# A nanobody against Staphylococcus ComK

The target is the Staphylococcus competence protein ComK, possibly just one domain of it: MKVFLESRHLSLTLQTKQAKHLLKIRKLVPIFINSDITLFPIKPQRSPIQYYINAIPITGLKSKGTQTIIYFENATYITVNAPYLFIHKKWQESLTLSHHST

The starting binder is a nanobody: QVQLVESGGGLVQAGDSLRVSCAGSGFTFEQYNLGWFRQAPGKEREFVASILGISLTKYADSVRGRFTISRDNAESMMYLQMNSLKPEDTAVYYCAAAPFSRARRRFEENVDYWGQGTQVTVSS

A model of the two together, with the target as the first chain:
């Protein structure tokens, strides 16, 4: 059963309004879960699916053309179809939200 | 190689304002937390201000309300605007940089790179 989704739905509505105000943004709003997890959304071009990335373990970014390489604490990385400036902005918004919420 | 170079120090009178600057090179400036420390003669270096990410600022109690830290990532510059200066603010001011790390959330404990310092002297 997806009780988690129902609980998350209620929390997401209130948290989203608070985060929009704090970050002064209107969409693609990061989600605070706890001190180890703050998720930011990305939506690849022409995709119906939003993906979420945990900002907290990110150690750095590198531009790769129109893509961004995201490096994590465990020495792994992923490449996402989103521009460097967008990912950097979402990473910073997520850290701001995390610091405010803890 | 990583370099942090301070500038803008000098001699001013109590009550004056002064802005010190820090130029960063050799690293991805916008991906680092930045801050200022100061050291008066015969004293330990002390925290002054930090800016985490774009806008999350923290100040030592002794400077809160008088000093403002800022950064310009496009120019790889960090600034400290110092208003209402007091003789007690006399010190060498150092810029500092730390990588982002959740294991070390406090900037003061995570500094990896230091500048050479710029002297600020406030006379009565």
């Amino acid at each position: 059963m997806k009780v988690f989704l129902e609980s998350r739905h209620l929390s997401l509505t209130l948290q989203t309004k608070q985060a929009k105000h704090l970050l002064k943004i209107r969409k693609l709003v990061p989600i605070f879960i706890n001190s180890d997890i703050t998720l930011f959304p990305i939506k690849p071009q022409r995709s119906p699916i939003q993906y979420y990335i945990n900002a907290i373990p990110i150690t750095g970014l590198k531009s790769k053309g129109t893509q961004t390489i995201i490096y994590f604490e465990n020495a792994t990385y992923i490449t996402v179809n989103a521009p460097y400036l967008f990912i950097h902005k979402k990473w910073q918004e997520s850290l701001t939200l995390s610091h405010h919420s803890t | 190689q990583v370099q942090l170079v301070e500038s803008g120090g000098g001699l001013v009178q109590a009550g004056d304002s002064l802005r010190v600057s820090c130029a960063g090179s050799g690293f991805t400036f916008e991906q680092y937390n930045l801050g200022w420390f100061r050291q008066a003669p015969g004293k330990e270096r002390e925290f002054v201000a930090s800016i985490l990410g774009i806008s999350l600022t923290k100040y030592a109690d002794s400077v809160r309300g008088r000093f403002t830290i800022s950064r310009d990532n496009a120019e790889s510059m960090m600034y400290l605007q110092m208003n209402s200066l007091k003789p007690e603010d006399t010190a060498v001011y150092y810029c500092a940089a730390a990588p982002f790390s959740r294991a070390r959330r406090r900037f003061e404990e995570n500094v990896d790179y230091w500048g050479q310092g710029t002297q600020v002297t406030v006379s009565s």

Numbering runs sequentially along each chain, without antibody conventions. The nanobody's binding loops, CDR1 to CDR3, meet a helical face of ComK running from Y84 to H99, a strand at T59 to L61, and a patch containing I56 and the acidic D36 and E73. All structures and effects here are model predictions, untested by experiment.

Each round alters the best design so far, called the working design, and is compared with it.

## Across the helical face and the acidic patch

Round 1. Once I54Q is introduced, the nanobody is predicted to bind more weakly. Its I54, in CDR2, rests against ComK's Q92, whereas the variant cannot be placed reliably. That contact may need a nonpolar side chain, even though the partner is polar.

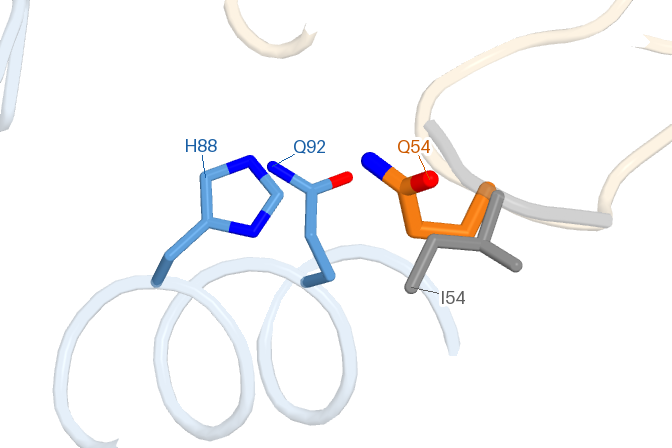
I54Q laid onto the earlier pose near ComK's H88 and Q92, with the old side chain gray, the new one orange and target residues blue. Dashes in these pictures mark polar contacts in a single prediction; the text goes by what most predictions agree on, which may be fewer bonds.

Round 2. The predicted outcome for E30I, relative to the working design, is a large loss. In CDR1, E30 hydrogen-bonds to ComK's Y84 and lies against H88, with which it shares a backbone hydrogen bond. Isoleucine's side chain cannot hydrogen-bond, which may explain why no dependable pose emerges.

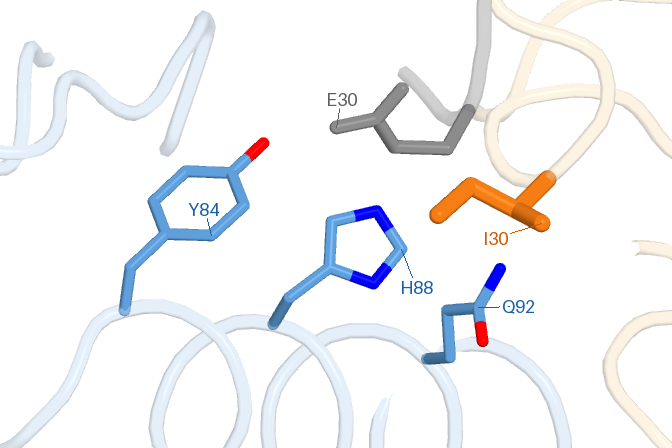
E30I beside ComK's Y84, H88 and Q92.

Round 3. R102S is classed as reducing predicted affinity. The CDR3 arginine forms salt bridges with ComK's D36 and E73 and leans on I56. Serine has neither the charge nor the reach for this, a likely reason the pose becomes uncertain.

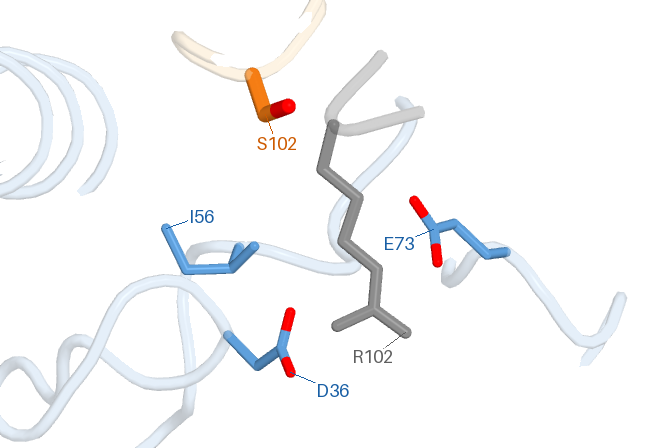
R102S laid onto the earlier pose near ComK's D36, I56 and E73.

Round 4. The F100R variant shows much poorer predicted binding. F100, in CDR3, nestles against ComK's W91, Q92 and L95; with arginine, the model finds no convincing arrangement. Burying a charge on this largely hydrophobic surface is probably costly. The starting sequence remains the working design.

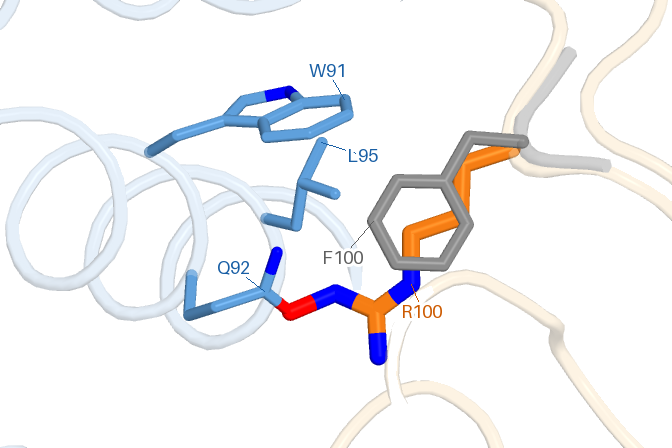
F100R beside ComK's W91, Q92 and L95.

## CDR1 at Y84 and H88

Round 5. With E30Q, the nanobody becomes a much weaker binder in the model. The glutamate's hold on ComK's Y84 and H88 gives way to an uncertain pose. Glutamine keeps the size and can still hydrogen-bond, so the negative charge itself seems important.

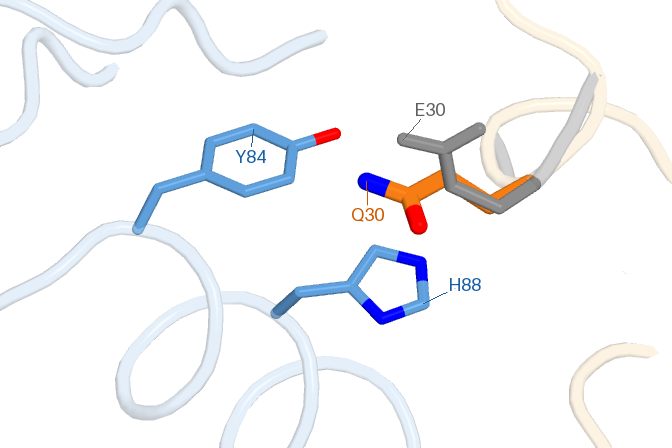
E30Q laid onto the earlier pose near ComK's Y84 and H88.

Round 6. For E30D, the computed outcome is a gain. Aspartate preserves the hydrogen bonds to ComK's Y84 and H88, stays against H88, and now also fits against Y84. The shorter side chain may present the same charge more snugly, with less flexibility to lose. D30 joins the working design.

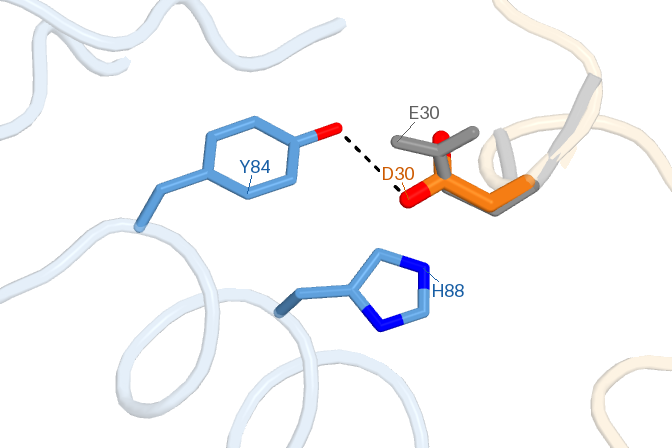
E30D beside ComK's Y84 and H88.

Round 7. D30Q/L52A/L56F counts as strongly reducing predicted affinity. Beforehand, D30 engages ComK's Y84 and H88, while in CDR2, L56 touches ComK's H99 and L52 grazes it. Afterward, no pose is trustworthy. Glutamine at 30 could suffice, given round 5, so we learn little about the CDR2 changes.

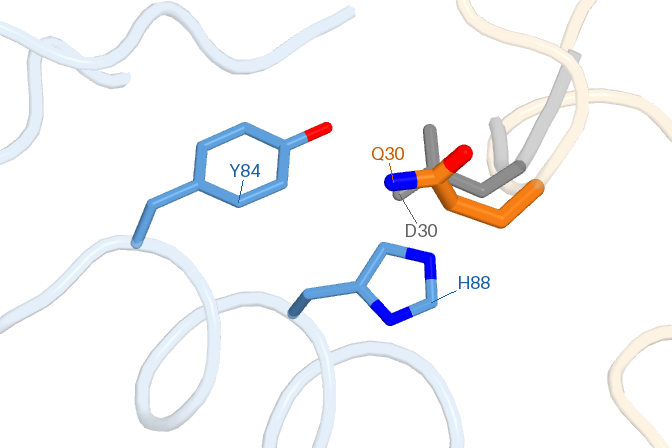
D30Q laid onto the earlier pose near ComK's Y84 and H88.

Round 8. The D30L variant is expected to bind far more poorly. Leucine resembles aspartate in shape but lacks its charge and cannot accept a hydrogen bond from ComK's Y84. The binder's placement becomes unreliable, again suggesting that this spot needs an acid. D30 stays.

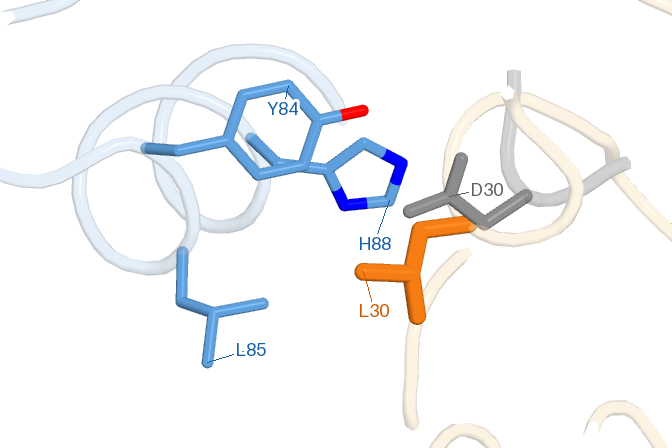
D30L beside ComK's Y84, L85 and H88.

## CDR3 and its neighbors around W91 and T59

Round 9. Once F100M is made, the nanobody is predicted to bind more tightly. Methionine covers the same ComK residues as phenylalanine, W91, Q92 and L95, and the binder's R104 gains a salt bridge to ComK's E73. A flexible, nonpolar chain may let the loop settle better while keeping charge off this surface. M100 is carried forward.

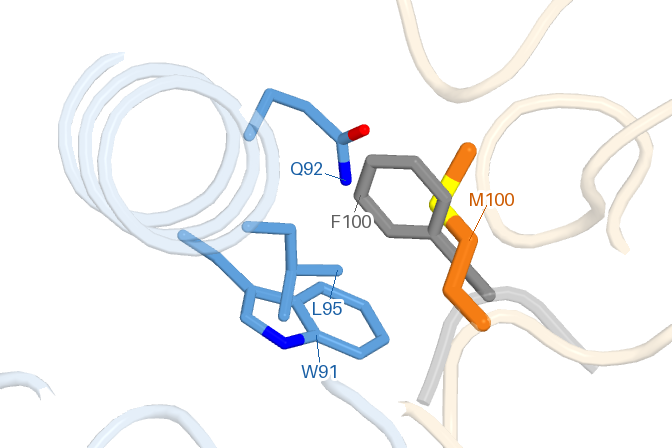
F100M beside ComK's W91, Q92 and L95.

Round 10. The modelled binding outcome for Q31G/S101P/R104M is a heavy loss. In the working design, Q31 hydrogen-bonds to ComK's Y84 and L61 backbone and lies against L61 and W91. The binder's S101 touches ComK's T59, and R104 pairs with D36 and E73 while contacting I56. The variant has no reliable pose. Lost hydrogen bonds, lost charge or proline's rigidity could each contribute, and this round cannot separate them.

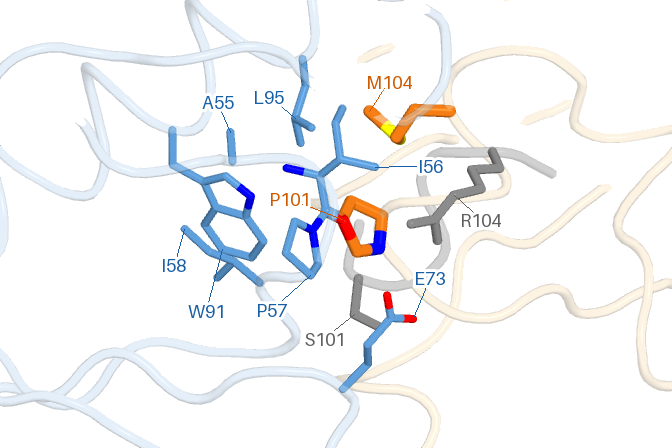
S101P and R104M with nearby ComK residues, including I56, E73 and W91.

Round 11. S101K is classed as roughly neutral for predicted affinity. Lysine touches ComK's T59 as serine does, though the binder's L52 loses contact with ComK's H99. The position apparently has room for a long, positive side chain without profiting from it. The working design keeps S101.

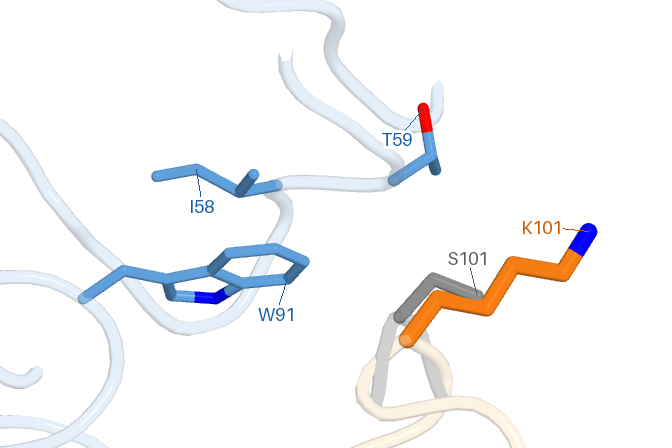
S101K beside ComK's I58, T59 and W91.

Round 12. The D30L/S101G/R104S variant shows far poorer computed binding. It removes the side chains that engage ComK's Y84 and H88, its T59, and its acidic patch, and no credible pose remains. D30L was already very damaging alone, so the cost of the CDR3 changes is unknown.

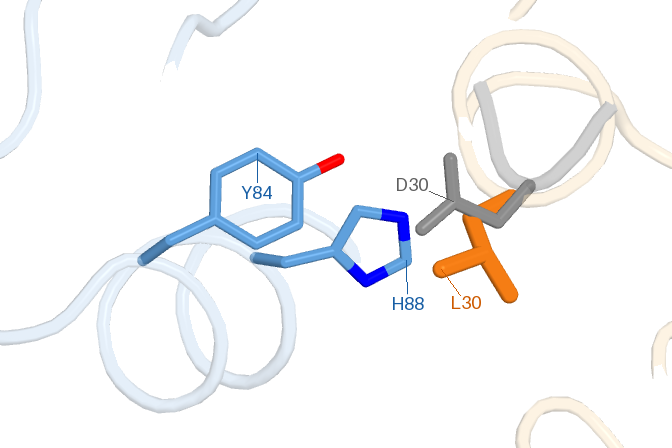
D30L beside ComK's Y84 and H88.

Round 13. With L52S/L56S/S101L, the nanobody is expected to be a much weaker binder. Neither serine maintains the leucines' contact with ComK's H99, and L101 only brushes T59, which serine touched more fully. The pose moves: the binder's R102 picks up ComK's D36, I56 and E73, while R104 lets go of E73. Lost nonpolar contact in CDR2 is a plausible cause, though the changes are not isolated.

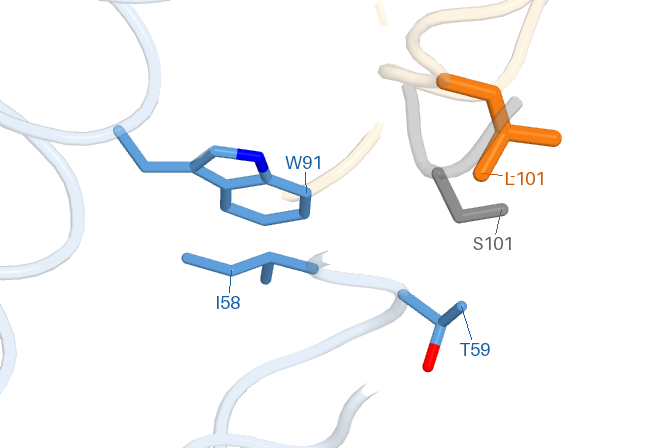
S101L beside ComK's I58, T59 and W91.

Round 14. Against the working design, S101D brings a large predicted loss. Serine's contact with ComK's T59 gives way to an unresolved pose. Since lysine is tolerated, size is an unlikely cause; negative charge may be unwelcome on a loop that approaches ComK's acidic patch. The working design still carries only E30D/F100M.

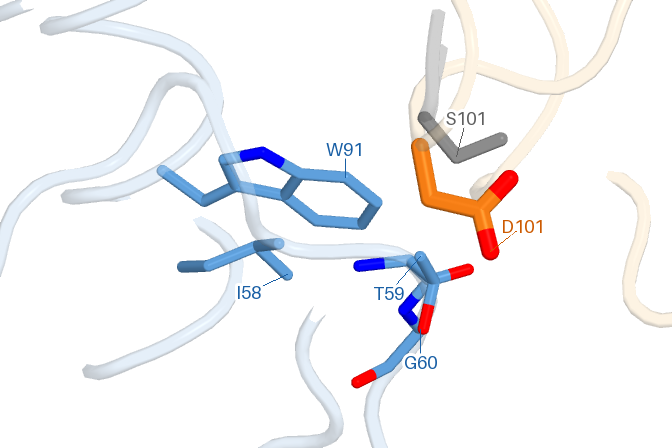
S101D laid onto the earlier pose near ComK's I58, T59, G60 and W91.

## CDR2 along the helix from Q92 to H99

Round 15. G53R rates as strongly reducing predicted affinity. The binder's glycine makes only glancing contact with ComK's Q92, and the arginine variant cannot be positioned with confidence. A long, charged side chain may be hard to accommodate against this part of the helix.

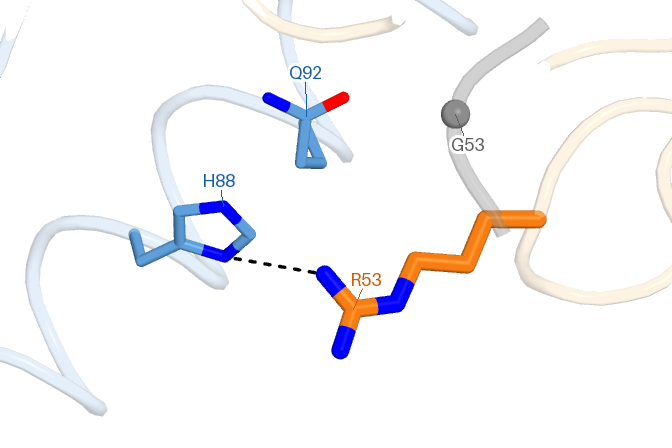
G53R beside ComK's H88 and Q92.

Round 16. The L52F/G53L/R105Y variant shows better predicted binding. Where glycine only skimmed ComK's Q92, L53 sits against L95 and T96. F52 gives up the leucine's contact with ComK's H99, and the binder's position 105 has no lasting target contact before or after. Meanwhile, the binder's M100 leaves ComK's L95, and R104 loses its salt bridge to E73 but gains a hydrogen bond to the S35 backbone. The new nonpolar contact at 53 is a plausible contributor, but no variant isolates it. All three changes are kept.

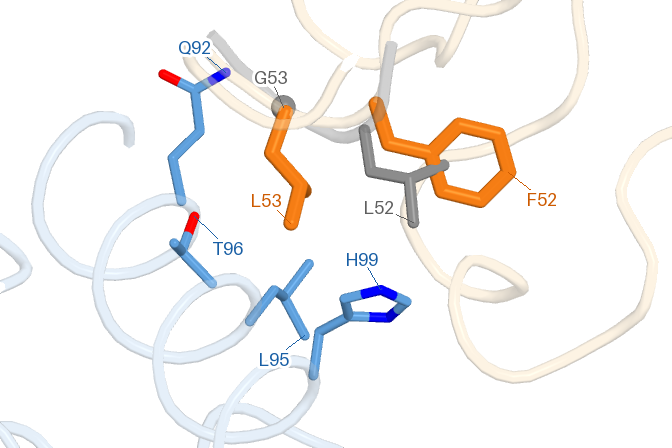
G53L and L52F beside ComK's Q92, L95, T96 and H99.

## The whole interface

The best design carries E30D/L52F/G53L/F100M/R105Y. It has a confidently modelled interface and is predicted to bind far better than the starting nanobody.

Its sequence is: QVQLVESGGGLVQAGDSLRVSCAGSGFTFDQYNLGWFRQAPGKEREFVASIFLISLTKYADSVRGRFTISRDNAESMMYLQMNSLKPEDTAVYYCAAAPMSRARYRFEENVDYWGQGTQVTVSS

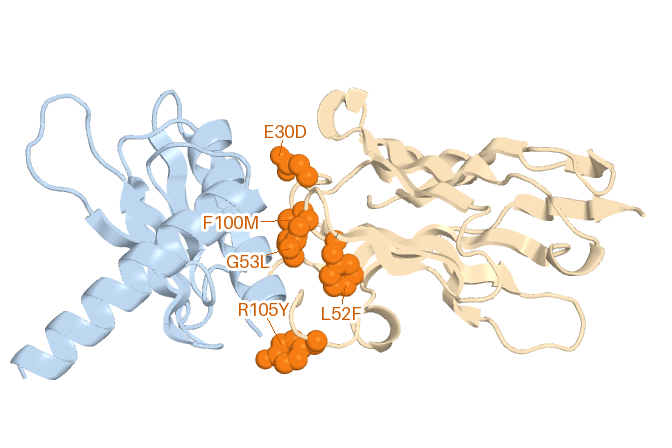
The final complex, with ComK pale blue, the nanobody pale orange and side chains that differ from the start as orange spheres.

The predictions favor an acid at binder position 30, preferably aspartate, facing ComK's Y84 and H88. Beside it, Q31 hydrogen-bonds to ComK's Y84 and L61 backbone, though it was never changed alone.

Along the helix, they favor nonpolar side chains: the binder's M100 against ComK's W91 and Q92, I54 against Q92, and, less certainly, L53 against L95 and T96 and L56 against T96. Serine or lysine suits binder position 101, next to ComK's T59. A CDR3 arginine near ComK's D36 also appears useful, supplied by R102 at the start and R104 in the best design.

The changes to avoid, on these predictions, are a neutral residue at binder position 30, arginine at 53 or 100, glutamine at 54, aspartate at 101, and removing the arginine that faces the acidic patch.